The starting design is a nanobody of 118 residues, modelled against a phosphotyrosine protein phosphatase I domain-containing protein from Basidiomycota.

Target sequence: MSGPAETKVLAVCLGNICRSPMAEGVLKQIKDENNLPVFVESAGTAAYHEGEYADERTISTLLNHGITMDSLARKVRQSDFNEFDHILAMDGSNLSNLLKIAPKNCKADVKLFGSYGDGKAIQDPYYGGQMGFSKTYEQCLKYGKAFYESLGYTLNAI

Starting nanobody: QVQLVESGGGLVQAGGSLRLSCAASGSTRIFEVMGWYRQAPGKQRDFLAVILLSGRIYYADSVKGRFTISRDNAKNTAYLQMNSLKVEDTAVYYCAANFRVNGQFSYWGQGTQVTVSS

Predicted complex (target, then binder):
Amino acid sequence: MSGPAETKVLAVCLGNICRSPMAEGVLKQIKDENNLPVFVESAGTAAYHEGEYADERTISTLLNHGITMDSLARKVRQSDFNEFDHILAMDGSNLSNLLKIAPKNCKADVKLFGSYGDGKAIQDPYYGGQMGFSKTYEQCLKYGKAFYESLGYTLNAI
Amino acid sequence: QVQLVESGGGLVQAGGSLRLSCAASGSTRIFEVMGWYRQAPGKQRDFLAVILLSGRIYYADSVKGRFTISRDNAKNTAYLQMNSLKVEDTAVYYCAANFRVNGQFSYWGQGTQVTVSS
């Protein structure tokens, strides 16, 4: 099942229906375009939407960029902190909640996703209309490229 | 080598219907995901519809209610039924597919022209 030297990345927001599925889709796009040995998943800090598909606006935004998303929402598990190498929080609240539940011997590097770029949070786009989802995509693309570069990869121009 | 070939395009009057087909060749595997896009001259490629092997379907708002995607898994073929066609539906229509869900489409057809006249 596991490939040698595969880096495991988990994107995390509150409900796992808007932001973290967007991040998952974009991170997969970048790794596929560059043939990177990376496994990507997403989860939420809360279980509100467990078992639900991503928000239709997230799905449609990703589809406009040729990316499918059919993963079901799930809550972060205690085991994620030792299974994943990187856990990427969408905002400061997500980060705070993750750090509260991380075990003392946490393997994962838990950081704000935006810390790889301009340091900004990816705000919850739920109330912001379609423009908010497009902005989320753009942030995920910028931060995702910077994240992979921080791991030592050279990315092909898109 | 896996190839996607679209067929069924052509000239049709506004209000009319067309049925597009996308047949795969060079693969014994069934695609997990098949979809349709279009591109009008000078515009970006637009998403239209996608169907997963599970049966789940997503439509762009612009075609919902007018277009219907379906697939024949035995033939590894997707279809796009286009009803109530409008002049603004004029474009090159592309089939896309992938053997995995949750990711970028890996296979694209060369496209078929659809022209809707007033």

Numbering runs sequentially along each chain, not by an antibody scheme. The binder's framework residues Tyr37 and Phe47 meet the target's helical Leu63, as does CDR2, which also reaches the loop residues Tyr53 and Asp70. CDR3 runs along target residues 66 to 71, making backbone hydrogen bonds, and touches the helix bearing Gln29 and Glu33. All structures and changes in binding here come from computation, with nothing measured.

The first variant is Arg56→Tyr in CDR2, where the arginine packs against target Tyr53 and forms a salt bridge with Asp70. With it, the binder is predicted to grip the target far worse. No reliable pose emerges, plausibly because a neutral ring cannot replace the charge pairing.

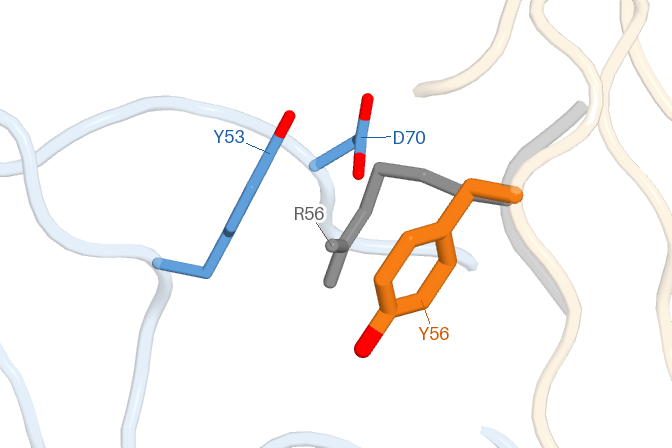
Arg56→Tyr overlaid on the earlier pose near target Tyr53 and Asp70, with the old side chain gray, the new one orange and target residues blue. Each close-up shows one of several predicted models, with close polar atoms joined by dashes; only those that persist from model to model count as bonds in the text.

Phe105→Met alters a CDR3 residue that rests on target Gly66 and Thr68 and shares a backbone hydrogen bond with Gly66. The predicted consequence for complex formation is a large loss. The binder finds no convincing placement, suggesting that a flexible chain cannot stand in for the flat ring.

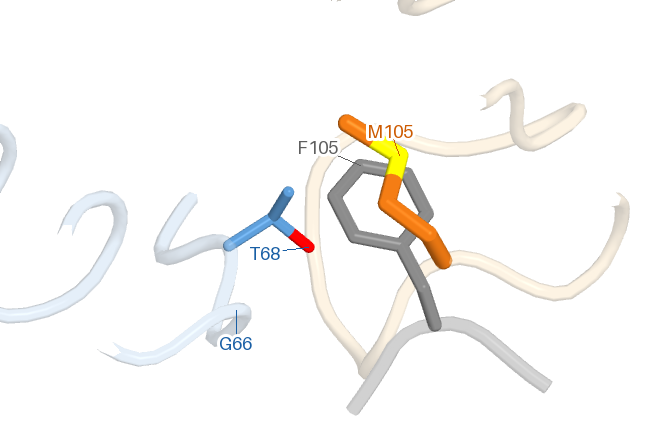
Phe105→Met with target Gly66 and Thr68.

Phe105→Tyr adds a hydroxyl to that same ring on Gly66 and Thr68. Computed binding is sharply down against the running best. The local contacts survive, though binder Tyr58 loses its hydrogen bond to target Asp70. The hydroxyl may be poorly accommodated, but the contacts do not explain so large a drop.

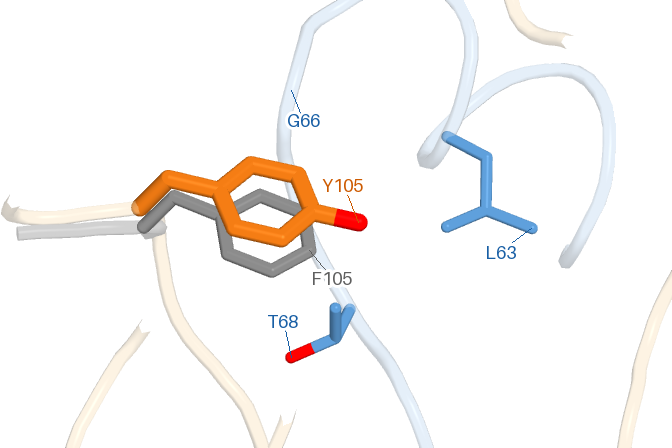
Phe105→Tyr with target Leu63, Gly66 and Thr68.

Arg56→Phe puts a nonpolar ring in place of the arginine that meets target Tyr53 and Asp70. The modelled binder holds the target much less firmly. Its position is uncertain, and as with tyrosine, the likely cause is leaving Asp70 without its positive partner.

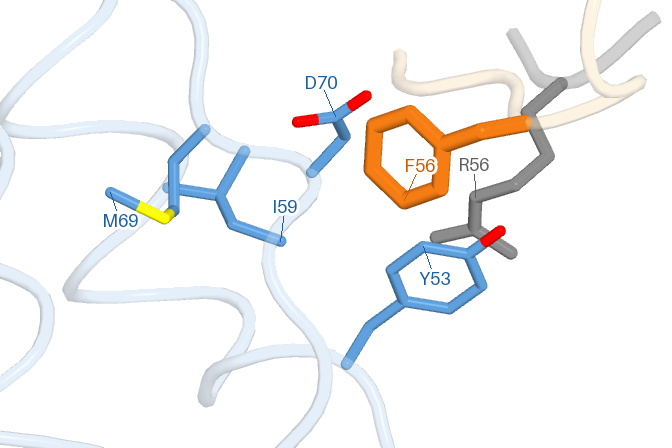
Arg56→Phe with target Tyr53, Ile59, Met69 and Asp70.

Val50→Arg changes a small CDR2 side chain lying against target Leu63. Predicted binding is far worse than that of the running best. No dependable pose results; a long, charged residue probably fits badly in this hydrophobic contact.

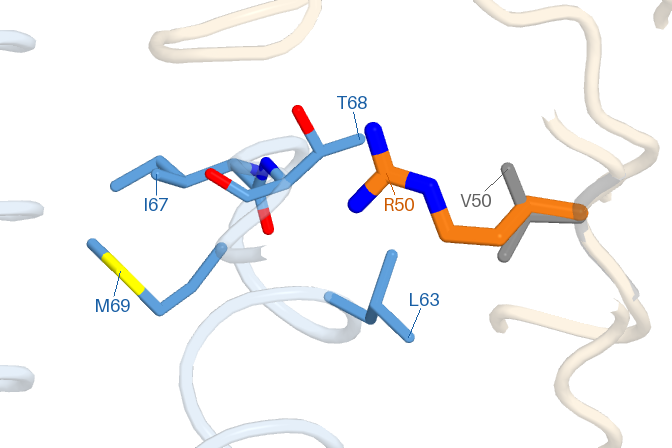
Val50→Arg overlaid on the earlier pose near target Leu63, Ile67, Thr68 and Met69.

Val33→Ser is in CDR1, where the valine only grazes target Thr68. Computed affinity increases, and this variant becomes the running best. Serine also just brushes Thr68, while a salt bridge appears elsewhere, between binder Lys64 and target Glu56. A smaller side chain may let the binder settle more comfortably, although the local contacts show little change.

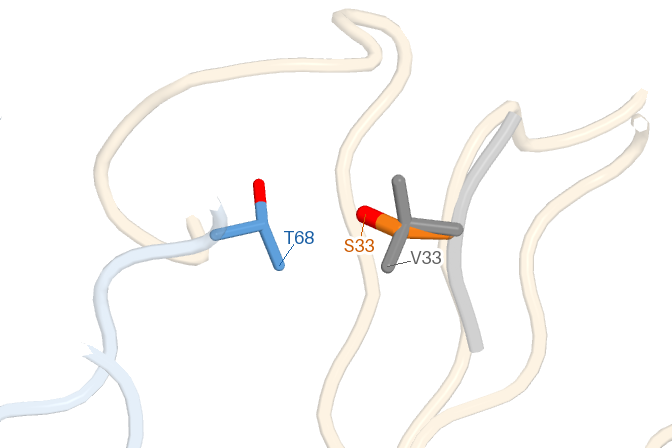
Val33→Ser with target Thr68.

On the Ser33 background, Arg56→Asn shortens and neutralizes the residue paired with target Asp70 and packed on Tyr53. This binder is expected to grip the target worse. Asparagine keeps the Tyr53 packing and hydrogen-bonds to both residues, but the salt bridge goes, as does the bond from binder Tyr58 to Asp70. Polar contacts seem to compensate only partly for the charge.

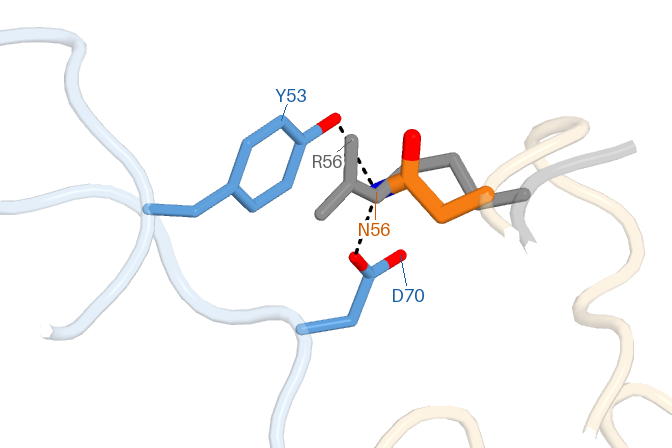
Arg56→Asn with target Tyr53 and Asp70.

Ser33→Ile enlarges the residue at the edge of target Thr68. The result is a large predicted loss in complex formation. Isoleucine now packs against Thr68, and binder Tyr58 loses its bond to Asp70. With serine ahead of both valine and isoleucine, bulk here probably crowds the interface.

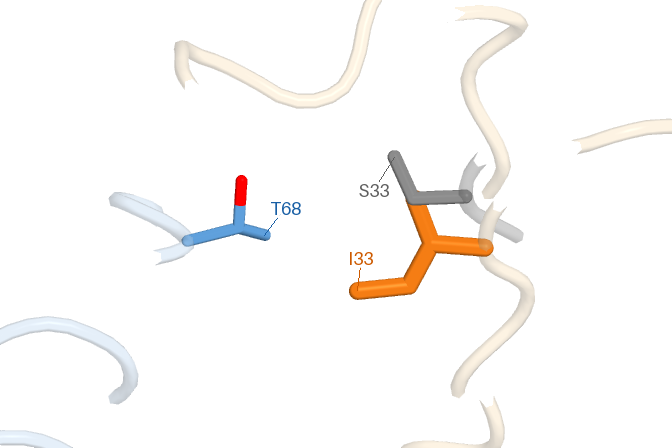
Ser33→Ile with target Thr68.

Gln104→Leu replaces a CDR3 residue that contacts target Gln29 and Glu33 and hydrogen-bonds to the latter. Modelled binding goes up, so Leu104 joins Ser33 in the running best. Leucine lies against Asp32 and Glu33 on the same helix. Packing on the carbon portions of these acidic residues may be worth more than a hydrogen bond for which water competes.

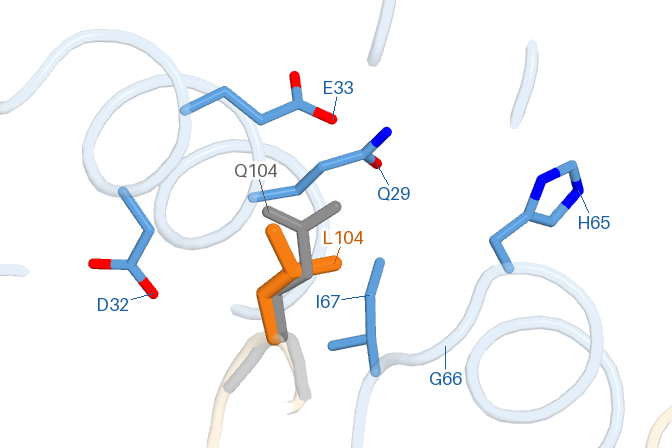
Gln104→Leu with target Gln29, Asp32, Glu33, His65, Gly66 and Ile67.

Leu52→Tyr changes a CDR2 residue resting on target Asp70. The binder is predicted to hold the target more firmly, and the substitution is carried forward. Tyrosine spans Thr68 and Asp70. Binder Arg56 adds packing on Asp70, Val101 trades its packing there for a backbone hydrogen bond, and Asn102 bonds to target Glu24. The Tyr58–Asp70 bond and the Lys64–Glu56 bridge disappear, so neither looks essential. The broad ring probably covers this stretch better than leucine.

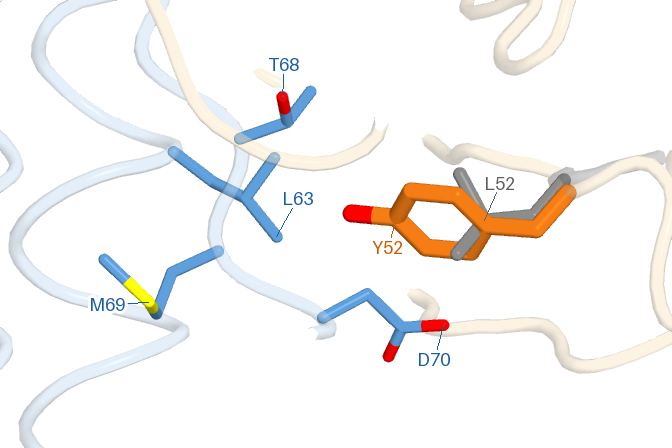
Leu52→Tyr with target Leu63, Thr68, Met69 and Asp70.

Tyr58→Val trims a CDR2 residue that now packs only against target Ile59. Computed binding is on par with the running best, which keeps Tyr58. Valine reaches both Ile59 and Leu63, suggesting that a small hydrophobic group is enough here.

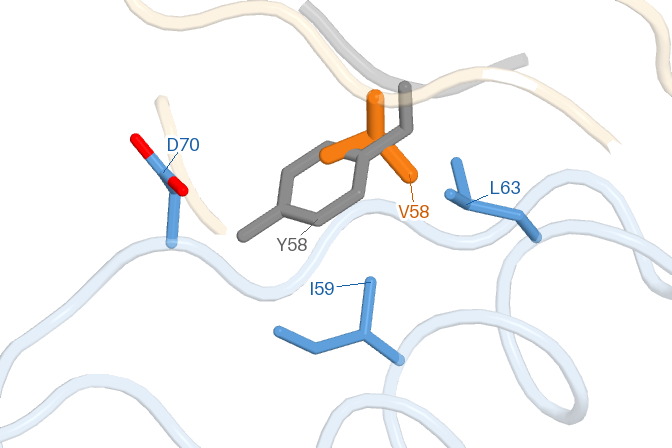
Tyr58→Val with target Ile59, Leu63 and Asp70.

Tyr58→Leu swaps the same ring on target Ile59 for a longer aliphatic chain. Predicted affinity is maintained, and the running best is unchanged. Leucine makes only glancing contact with Ile59 and Leu63, so close packing at this position seems to matter little.

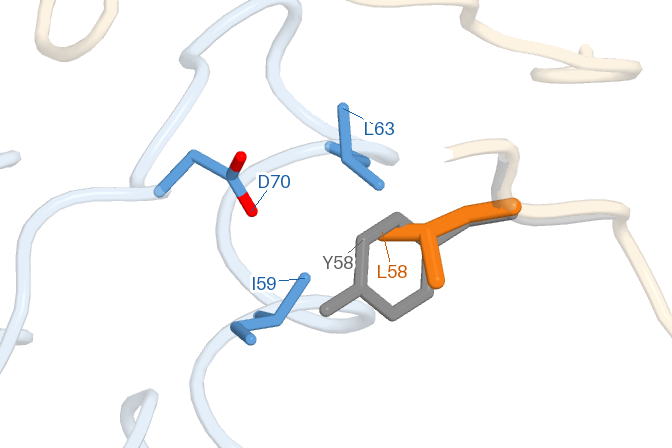
Tyr58→Leu with target Ile59, Leu63 and Asp70.

Phe105→Arg brings a charge to the position covering target Gly66 and Thr68. In the model, this binder grips the target far worse. No trustworthy pose is found. Taken with methionine and tyrosine, this suggests a site suited to a flat, wholly nonpolar ring.

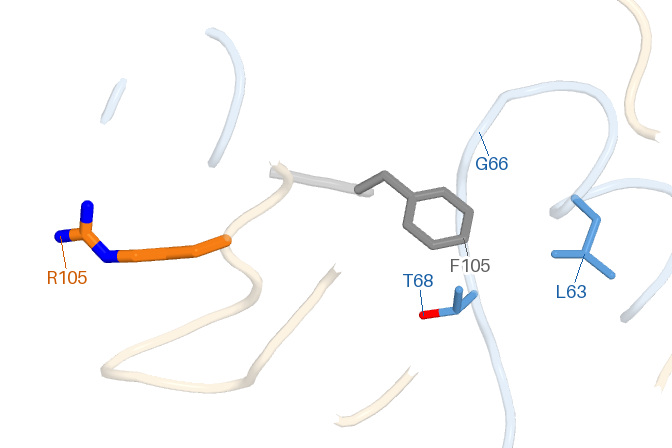
Phe105→Arg overlaid on the earlier pose near target Leu63, Gly66 and Thr68.

Tyr52→Phe removes the hydroxyl from the ring over target Thr68 and Asp70. The calculation shows essentially no difference in complex formation, and Tyr52 stays. Phenylalanine keeps both contacts, while binder Arg56 loses its packing on Asp70 and Val101 reverts from backbone bonding to packing there. The ring itself appears to supply the advantage over leucine.

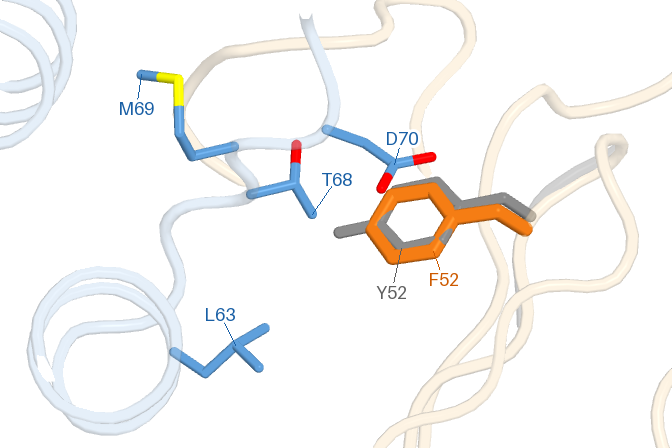
Tyr52→Phe with target Leu63, Thr68, Met69 and Asp70.

Asn98→Ser alters a CDR3 residue with no lasting target contact. Predicted binding is flat against the running best, so Asn98 remains. Serine likewise makes no stable contact. Binder Val101 gains a backbone bond to target Met69 and Leu104 picks up packing on Glu33, apparently to little effect.

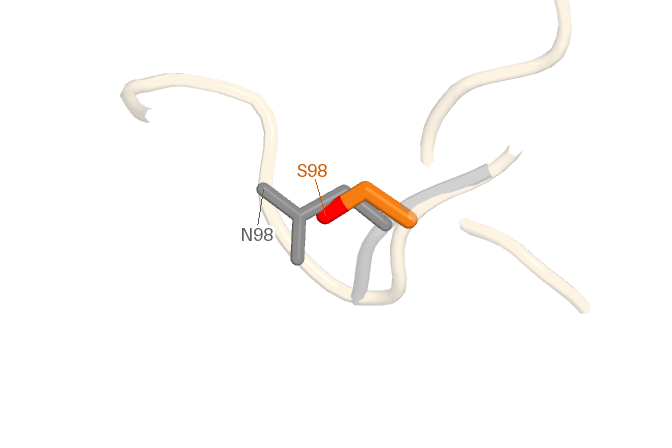
Asn98→Ser, with no target residue close enough to be drawn.

Arg56→Met substitutes a long neutral chain for the arginine that packs on target Tyr53 and Asp70 and pairs with the latter's charge. The binder is computed to hold the target much less firmly. Methionine retains only Tyr53, and binder Glu32 now sits near the like-charged Asp70. Binder Val101 loses its backbone bond to Asp70 and Asn102 its contacts with target Glu24 and Lys28, though Leu104 gains Glu33. Length without charge appears insufficient.

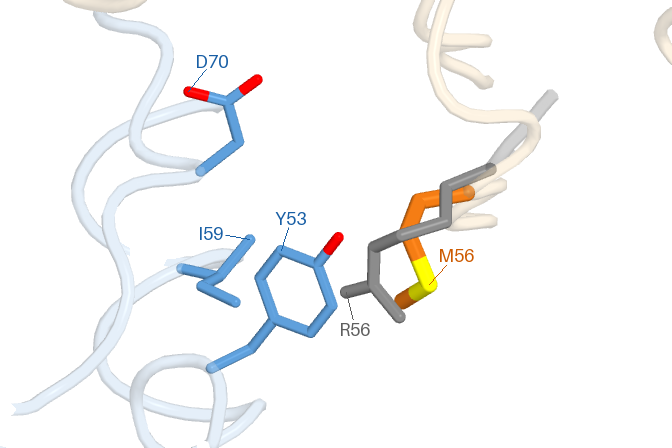
Arg56→Met with target Tyr53, Ile59 and Asp70.

The best design overall combines Val33→Ser, Gln104→Leu and Leu52→Tyr. It is predicted to bind far better than the start, with a confidently modelled interface.

Final nanobody: QVQLVESGGGLVQAGGSLRLSCAASGSTRIFESMGWYRQAPGKQRDFLAVIYLSGRIYYADSVKGRFTISRDNAKNTAYLQMNSLKVEDTAVYYCAANFRVNGLFSYWGQGTQVTVSS

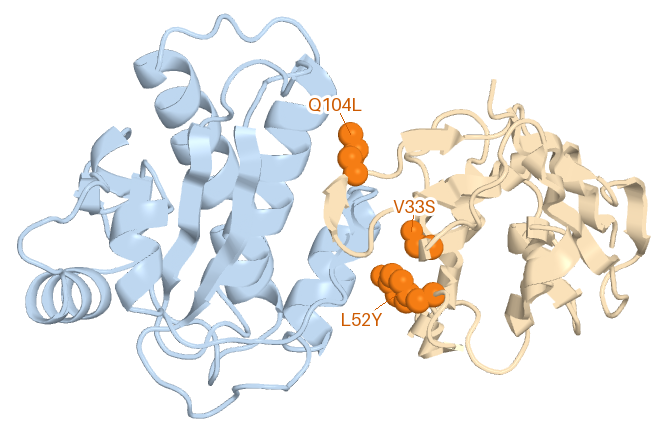
The whole final complex, with the target pale blue, the binder pale orange and side chains that differ from the start as orange spheres.

For this target, the predictions favor a binder anchored by Arg56, pairing with target Asp70 beside Tyr53, and by Phe105, lying on target Gly66 and Thr68. Between these anchors, the backbone of binder residues 101 to 105 hydrogen-bonds along target residues 66 to 70, and binder Tyr37, Phe47 and Val50 gather around Leu63. The models prefer an aromatic ring at binder position 52, a small residue at 33 and leucine over glutamine at 104. Position 58 tolerates valine or leucine, and 98 tolerates serine. They disfavor neutral residues at 56, especially aromatic or nonpolar ones, bulk at 33, arginine at 50, and every replacement tried for Phe105, even tyrosine.